A glutamate near the start of the chain of 5-carboxymethyl-2-hydroxymuconate isomerase, from Pseudomonadota, sets its charge in a short helical stretch amid prolines, alanines and a leucine. This enzyme is the target, and the binder is an antibody Fv. All structures and binding changes described here come from computation, and none has been checked by measurement.

Target sequence: MPHCVIECPAELAQAPQIMPLMQAVHQAAVASGLFETPDIKVRVLPSAHYLVGGQPDAFVHVTTHILAGRSEQQKKQLADAVARAACAQLPQVAMITSEVRDIQREAYSNRRQAMAG

Starting design: VH: EVKLVESGGGLVKPGGSLKLSCTASGITFRYGSMSWVRQIPEKRLEWVASIVLGFILLYPDSVKGRFTISRDNVRNILYLQMSSLRSEDTALYYCARGLSLEYWGQGTLVTVSS VL: DIVMTQAAFSNPVTLGTSASISCRSTKSVVNMLGITQLYWYLQKPGQSPQLLIYQLSNRASGVPDRFSSSGSGTDFTLRISRVEAEDVGVYYCAQGIEYLWTFGGGTKLEIK

Numbering is sequential along each chain. Binder residues carry VH or VL, and all others belong to the target. Initially, both antibody chains meet that glutamate, Glu11. CDR-H1 reaches the loop from Gln55 to Asp57, CDR-H2 spreads from Pro9 to Val93, and VL gathers around Gln14, Ala15 and Pro16. Each step is compared with the reference, the best design up to that point.

Problem: What happens when VH Y31N in CDR-H1 is combined with VH I56Y in CDR-H2?

Solution: The predicted effect is strongly negative, and the reference stays. VH Tyr31 hydrogen-bonds to Gln55 and lies against Pro56, while VH Ile56 touches Leu12 and Ala15. The variant cannot be placed reliably on the target. Losing a ring or crowding a nonpolar patch could each be responsible.

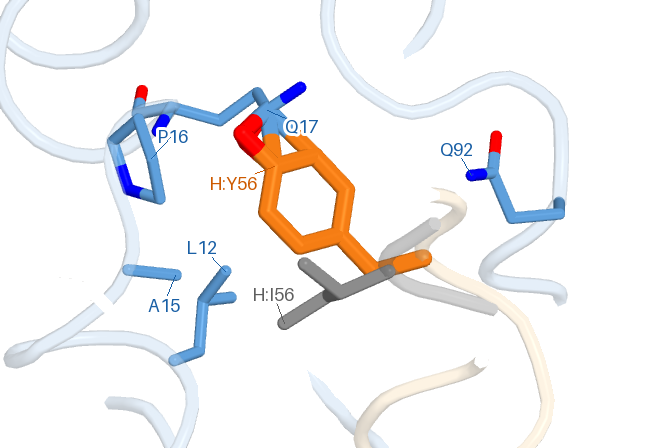
VH I56Y near Leu12, Ala15, Pro16 and Gln17, with the old side chain gray, the new one orange and target residues blue. Dashes in these pictures mark polar contacts in a single prediction; only those that persist from model to model count as bonds in the text.

Problem: How does the design respond to VL Y99L in CDR-L3?

Solution: This replacement is predicted to be beneficial and becomes the reference. Leucine keeps the tyrosine's contacts with Gln14 and Ala15 but gives up Glu11, including a backbone hydrogen bond. Elsewhere contacts are traded: VH Leu99 gains Ala10, and VH Ile56 exchanges Leu12 for Gln17. A smaller side chain may let the loops settle better, outweighing the lost bond.

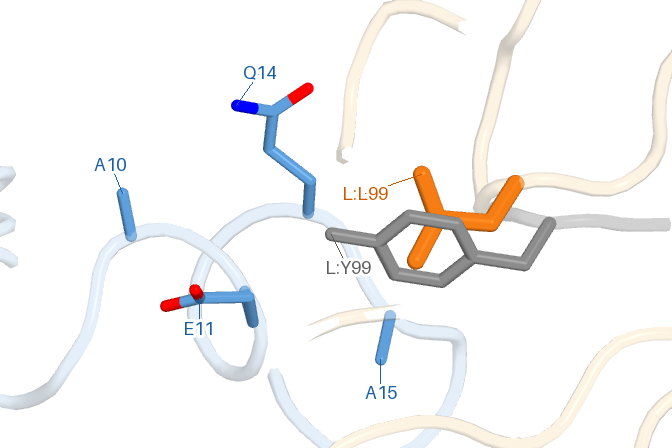
VL Y99L beside Ala10, Glu11, Gln14 and Ala15.

Problem: What follows from placing two amides, VH G32N and VH I56Q?

Solution: The pair is expected to reduce affinity sharply and is dropped. In the reference, VH Gly32 only grazes Glu11 and VH Ile56 rests on Gln17. No dependable binding arrangement emerges for the variant. There may be little room at the glycine, or glutamine may substitute poorly for a branched hydrocarbon.

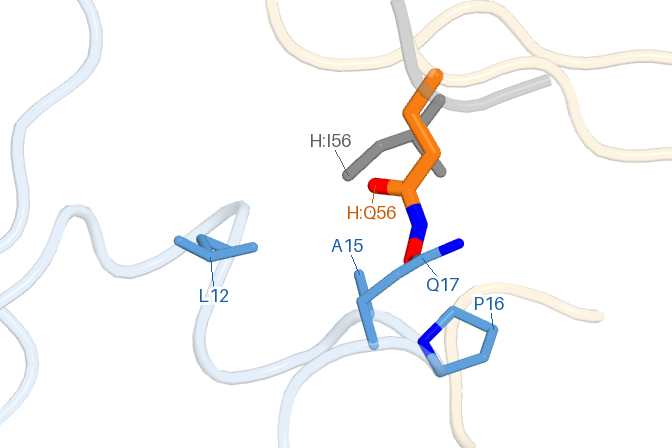
VH I56Q with Leu12, Ala15, Pro16 and Gln17.

Problem: How do VH F55R and, in CDR-H3, VH L99F fare together?

Solution: They are predicted to be highly deleterious, so neither is kept. The arginine forms a salt bridge with Asp57 and a hydrogen bond to the Gln92 backbone, but lacks the ring's contact with Val93. VH Phe99 holds Glu11 and trades Ala10 for Gln14, while VH Val52 and VH Ile56 lose contacts. New polar bonds must pay for displacing water, and may not make up for disturbed packing.

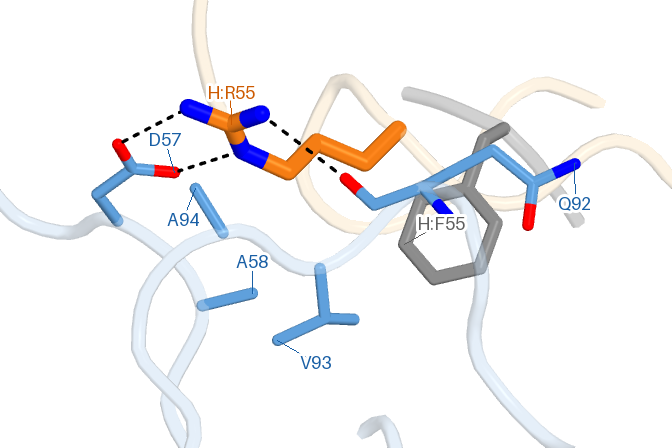
VH F55R near Asp57, Ala58, Gln92 and Val93.

Problem: What does VH L53K do on its own?

Solution: A large loss of affinity is expected, and the leucine stays. It nestles among Pro9, Glu11, Leu12 and Ala58, whereas the lysine variant has no trustworthy modelled position. Although Glu11 offers an opposite charge, the surroundings are mostly nonpolar and probably make a charged side chain costly to bury.

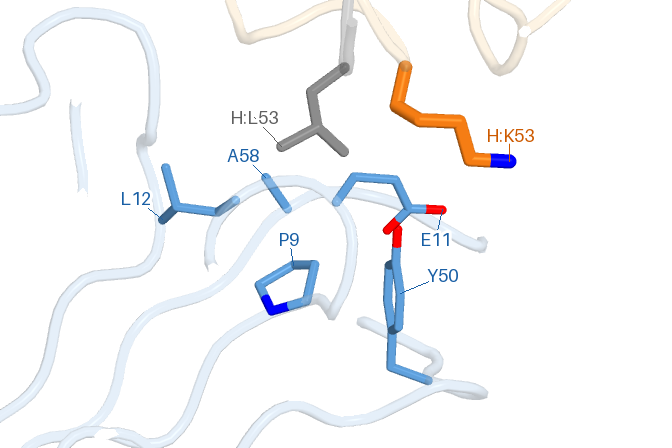
VH L53K among Pro9, Glu11, Leu12, Tyr50 and Ala58.

Problem: What comes of changing neighbors in CDR-H2 with VH F55L and VH I56Q?

Solution: The predicted effect is very negative, leaving the reference unchanged. VH Phe55 had covered Gln92 and Val93, and VH Ile56 had met Gln17. How the variant would sit is uncertain. Both replacements remove hydrophobic surface from one loop, but their shares of the loss cannot be separated.

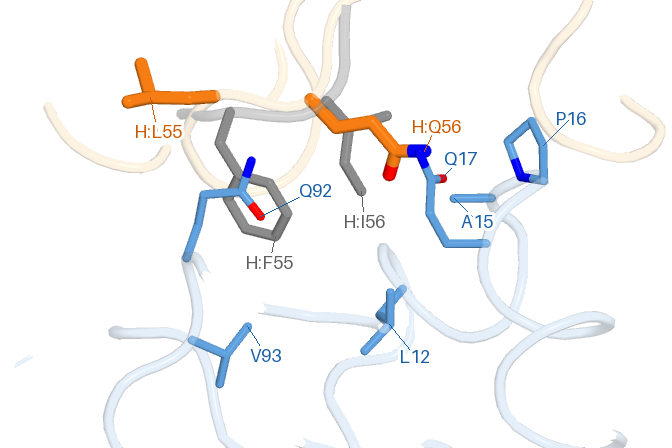
VH F55L and VH I56Q laid onto the earlier design's pose, near Leu12, Ala15, Gln17, Gln92 and Val93.

Problem: What is the result of VH R30N with VH F55Y?

Solution: This combination is expected to reduce affinity and is set aside. Tyrosine preserves the contacts with Gln92 and Val93. VH Arg30 only brushes Gln55 and Asp57 in this reference, and asparagine makes no lasting contact. The contacts explain little, though losing a positive charge near Asp57 could matter.

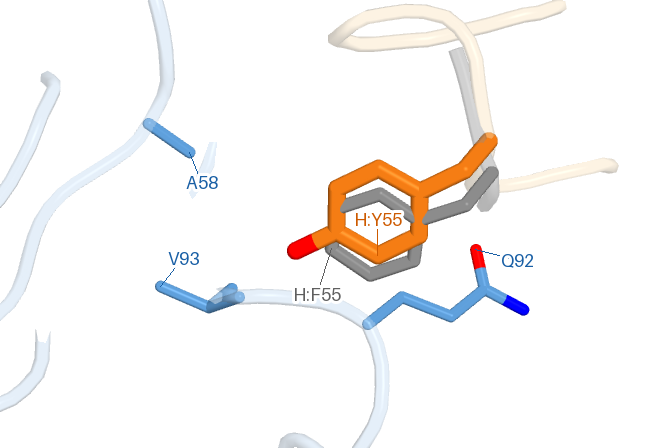
VH F55Y beside Ala58, Gln92 and Val93.

Problem: What if VH Y31F is paired with VL I35N in CDR-L1?

Solution: The predicted effect is positive, and both enter the reference. Phenylalanine retains Pro56 and Asp57 and adds Gln55, suggesting that this loop is content with a ring lacking the hydroxyl. VL position 35 has no persistent target contact before or after, and VL Gln37 loses its hydrogen bond to Gln14. The ring is the more visible explanation, but neither replacement is tested alone.

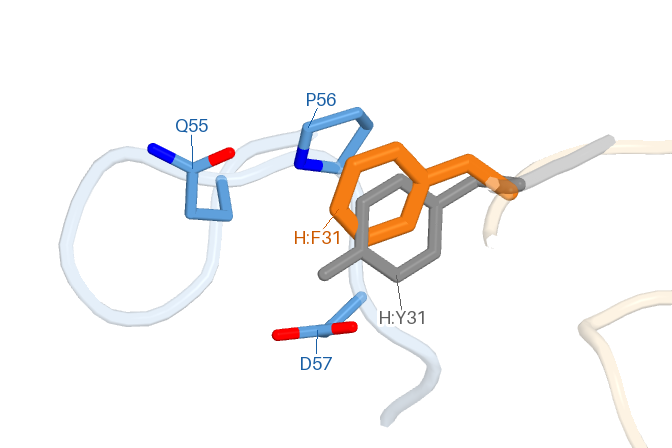
VH Y31F against Gln55, Pro56 and Asp57.

Problem: Where do VH R30V and VL L99M lead?

Solution: They are predicted to be deleterious and are not carried forward. VH Arg30 forms a salt bridge with Asp57 in the current reference, while valine touches Pro56 instead. VH Phe31 also loses Gln55 and Asp57. Methionine keeps the leucine's contacts with Gln14 and Ala15, so the weakened hold of CDR-H1 seems the likelier cause.

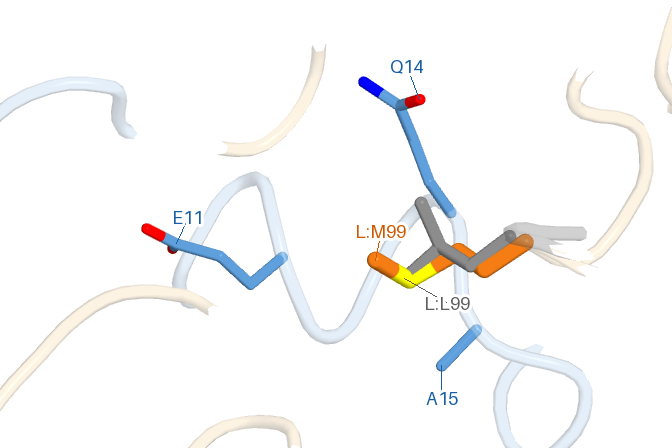
VL L99M near Glu11, Gln14 and Ala15.

Problem: How does CDR-H2 respond to VH V52G and VH L58P?

Solution: Affinity is expected to fall steeply, and the reference stands. VH Val52 had leaned on Glu11 and VH Leu58 on Pro16, but the variant finds no convincing placement. Glycine loosens a backbone and proline constrains it, so the loop may lose its shape along with those side chains.

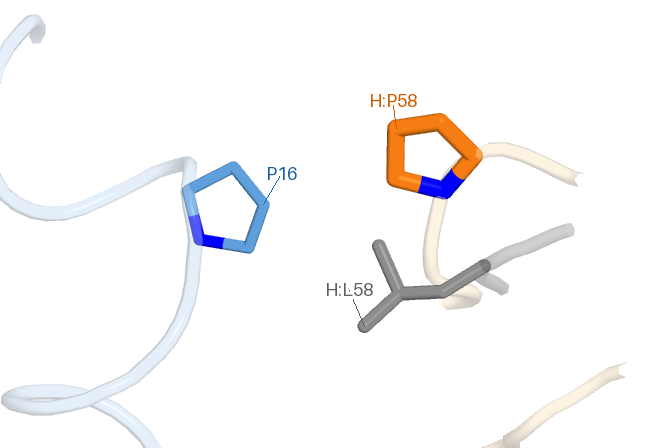
VH L58P laid onto the earlier design's pose, next to Pro16.

Problem: What does VH L53K do now that the reference includes VH Phe31 and VL Asn35?

Solution: Again the predicted effect is strongly negative, and it is rejected. The leucine still contacts Pro9, Glu11, Leu12 and Ala58, and lysine again leaves the complex unresolved. The mismatch appears to be local, unrelieved by the changes in other loops.

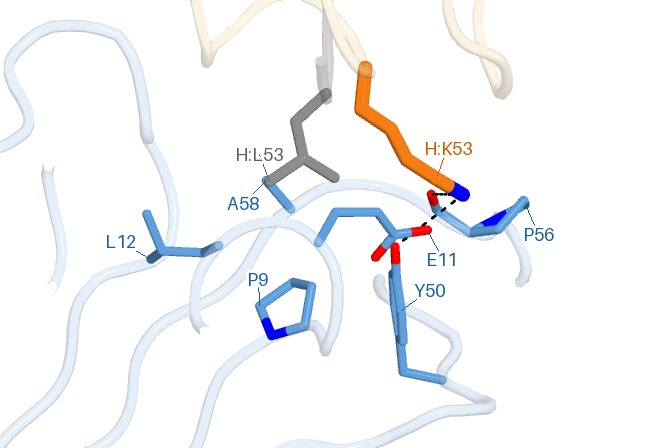
VH L53K with Pro9, Glu11, Leu12, Tyr50, Pro56 and Ala58.

Problem: What happens with the smaller side chains of VH L53V and VH I56S?

Solution: The pair is predicted to be severely deleterious and is discarded. No reliable complex is modelled. Valine is nonpolar but may be too short to span Pro9, Leu12 and Ala58 as leucine does, and serine offers little of the surface that isoleucine lays on Gln17. Either could account for the loss.

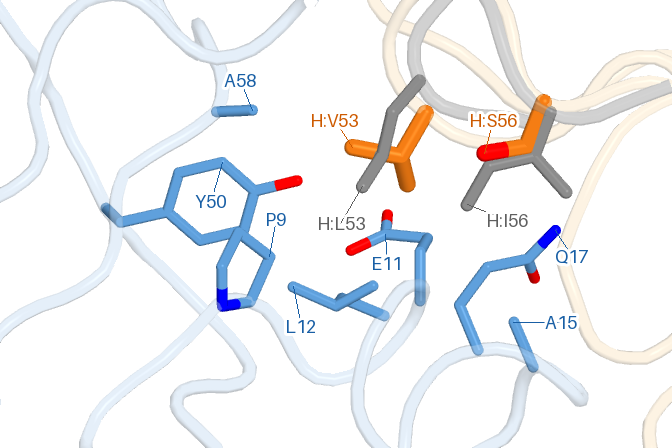
VH L53V and VH I56S laid onto the earlier design's pose, near Pro9, Glu11, Leu12, Gln17 and Ala58.

Problem: How do the branched replacements VH R30I and VH F55V perform?

Solution: They are expected to reduce affinity greatly, so the reference holds. Isoleucine gives up the Asp57 salt bridge without finding a stable partner. Valine reaches Gln92 but not Val93. VH Phe31, VH Ile56 and VH Leu99 also shed contacts, which suggests a wider loosening despite VL Leu100 gaining Pro16.

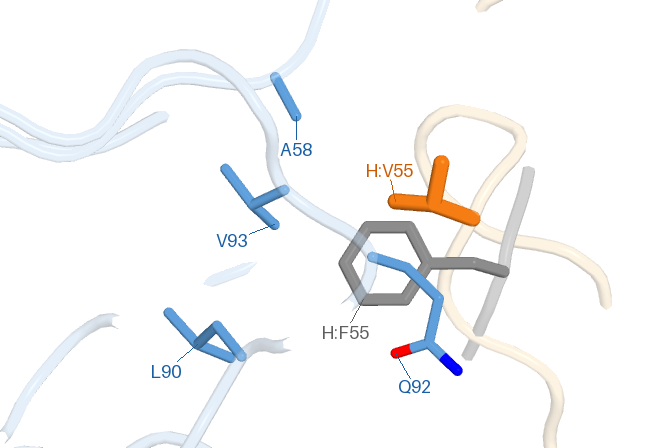
VH F55V near Ala58, Leu90, Gln92 and Val93.

Problem: And what of VH R30Y with VH F55L at the same positions?

Solution: A large negative effect is predicted, and neither is adopted. Tyrosine lies on Pro56 in place of the salt bridge, and leucine, like valine, misses Val93. VH Phe31 loses Gln55 and Asp57, and VH Leu53 loses Ala58. Reaching Val93 seems to take a ring, although the simultaneous loss of arginine clouds how much that matters.

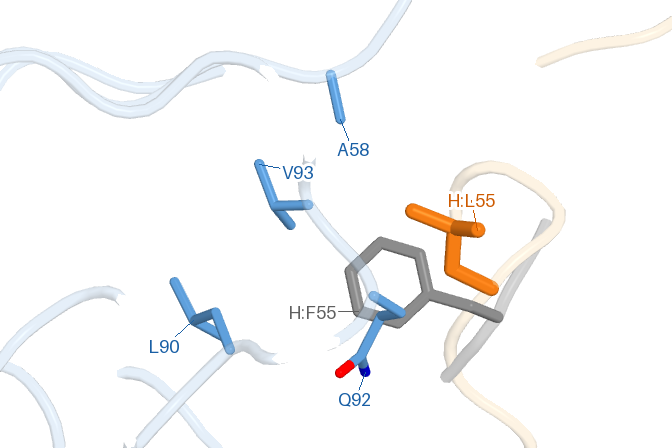
VH F55L near Ala58, Leu90, Gln92 and Val93.

Problem: What does added bulk near Glu11 do, through VH G32V and VH L99Y?

Solution: It is predicted to be strongly deleterious and is not retained. Valine lacks even the glycine's faint touch on Glu11, and tyrosine keeps Glu11 but loses Ala10. VH Leu53 comes away from Pro9 and Ala58. The larger residues may push the heavy chain off its seat.

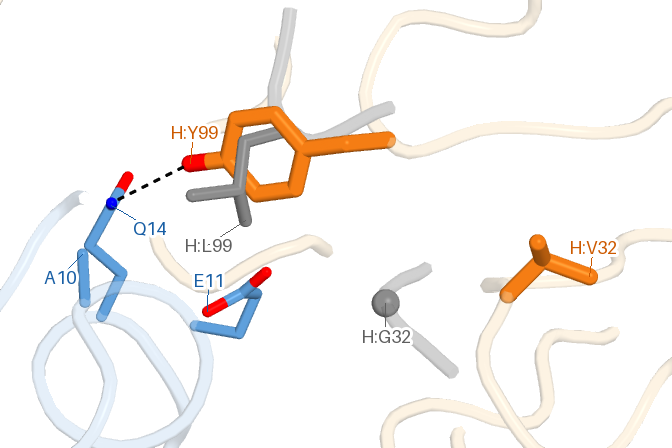
VH L99Y and VH G32V around Ala10, Glu11 and Gln14.

Problem: What do the aromatic replacements VL L33Y and VL E98W bring?

Solution: Together they are expected to enhance affinity, and they form the new reference. VL Leu33 only skimmed Ala13, Val44 and Pro46, whereas tyrosine presses on them and hydrogen-bonds to the Ala13 backbone. VL Glu98 touched Pro16, while tryptophan also covers Ala15, Ile18 and Met19. VH Ile56 regains Ala15. Both rings plausibly help by covering exposed nonpolar surface, though their contributions are not separated.

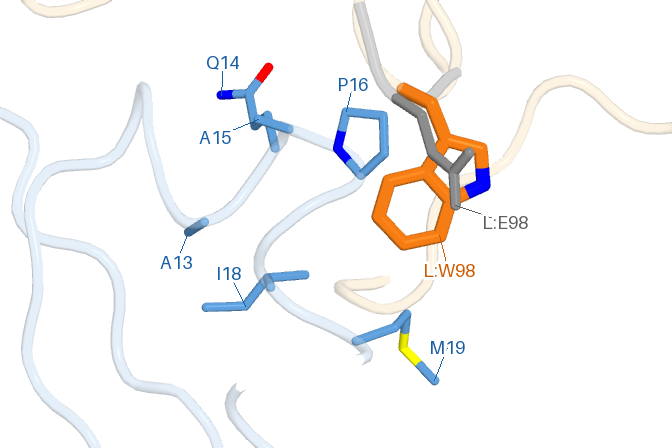
VL E98W with Ala13, Gln14, Ala15, Pro16, Ile18 and Met19.

Problem: What follows when VL Y33R is made alone?

Solution: The predicted effect is heavily negative, and tyrosine remains. Arginine keeps Pro46 but loses Ala13, Val44 and the backbone hydrogen bond. A flexible, charged side chain probably cannot match a flat ring on this nonpolar patch.

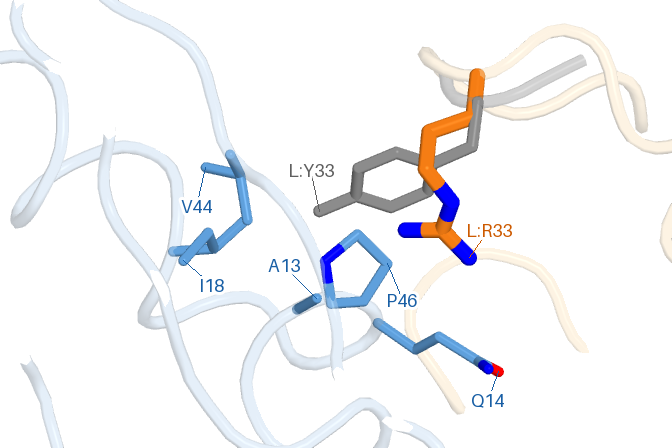
VL Y33R near Ala13, Gln14, Ile18, Val44 and Pro46.

The best design overall comes from step 16 and carries VH Y31F with VL L33Y, I35N, E98W and Y99L. It is predicted to bind far better than the start, with a confidently modelled interface.

Final design: VH: EVKLVESGGGLVKPGGSLKLSCTASGITFRFGSMSWVRQIPEKRLEWVASIVLGFILLYPDSVKGRFTISRDNVRNILYLQMSSLRSEDTALYYCARGLSLEYWGQGTLVTVSS VL: DIVMTQAAFSNPVTLGTSASISCRSTKSVVNMYGNTQLYWYLQKPGQSPQLLIYQLSNRASGVPDRFSSSGSGTDFTLRISRVEAEDVGVYYCAQGIWLLWTFGGGTKLEIK

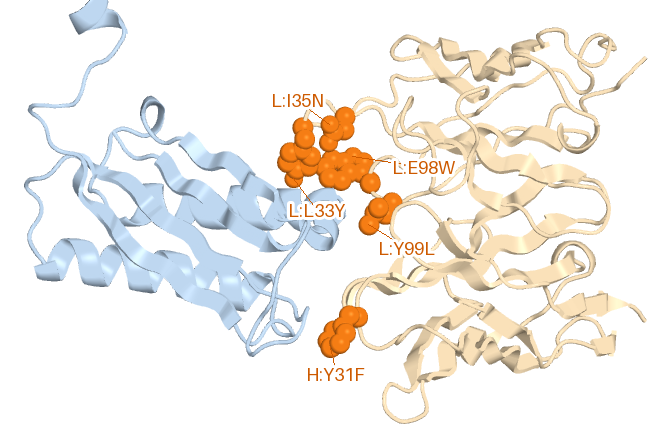
The whole final complex, with the target pale blue, the binder pale orange and side chains that differ from the start shown as orange spheres.

For this target, the predictions favor a largely hydrophobic binding face fitted around the stretch from Pro9 to Met19. The evidence from single replacements supports VH Leu53 among Pro9, Leu12 and Ala58, leucine over tyrosine at VL 99 beside Gln14 and Ala15, and tyrosine over arginine at VL 33 on Ala13, Val44 and Pro46.

Paired replacements suggest further rings: VL Trp98 over Pro16, Ile18 and Met19, VH Phe31 on the Pro56 loop, and VH Phe55 on Gln92 and Val93. They also favor keeping aliphatic side chains at VH 52, 56, 58 and 99, and glycine at VH 32. Arginine at VH 30 seems worth retaining near Asp57, although its salt bridge comes and goes and is not among the final design's contacts.

The changes to avoid, by these predictions, are positive charges on the nonpolar patches, extra VH bulk beside Glu11, and smaller or more polar side chains in CDR-H2. A new hydrogen bond or salt bridge is not expected to help if it costs the surrounding fit.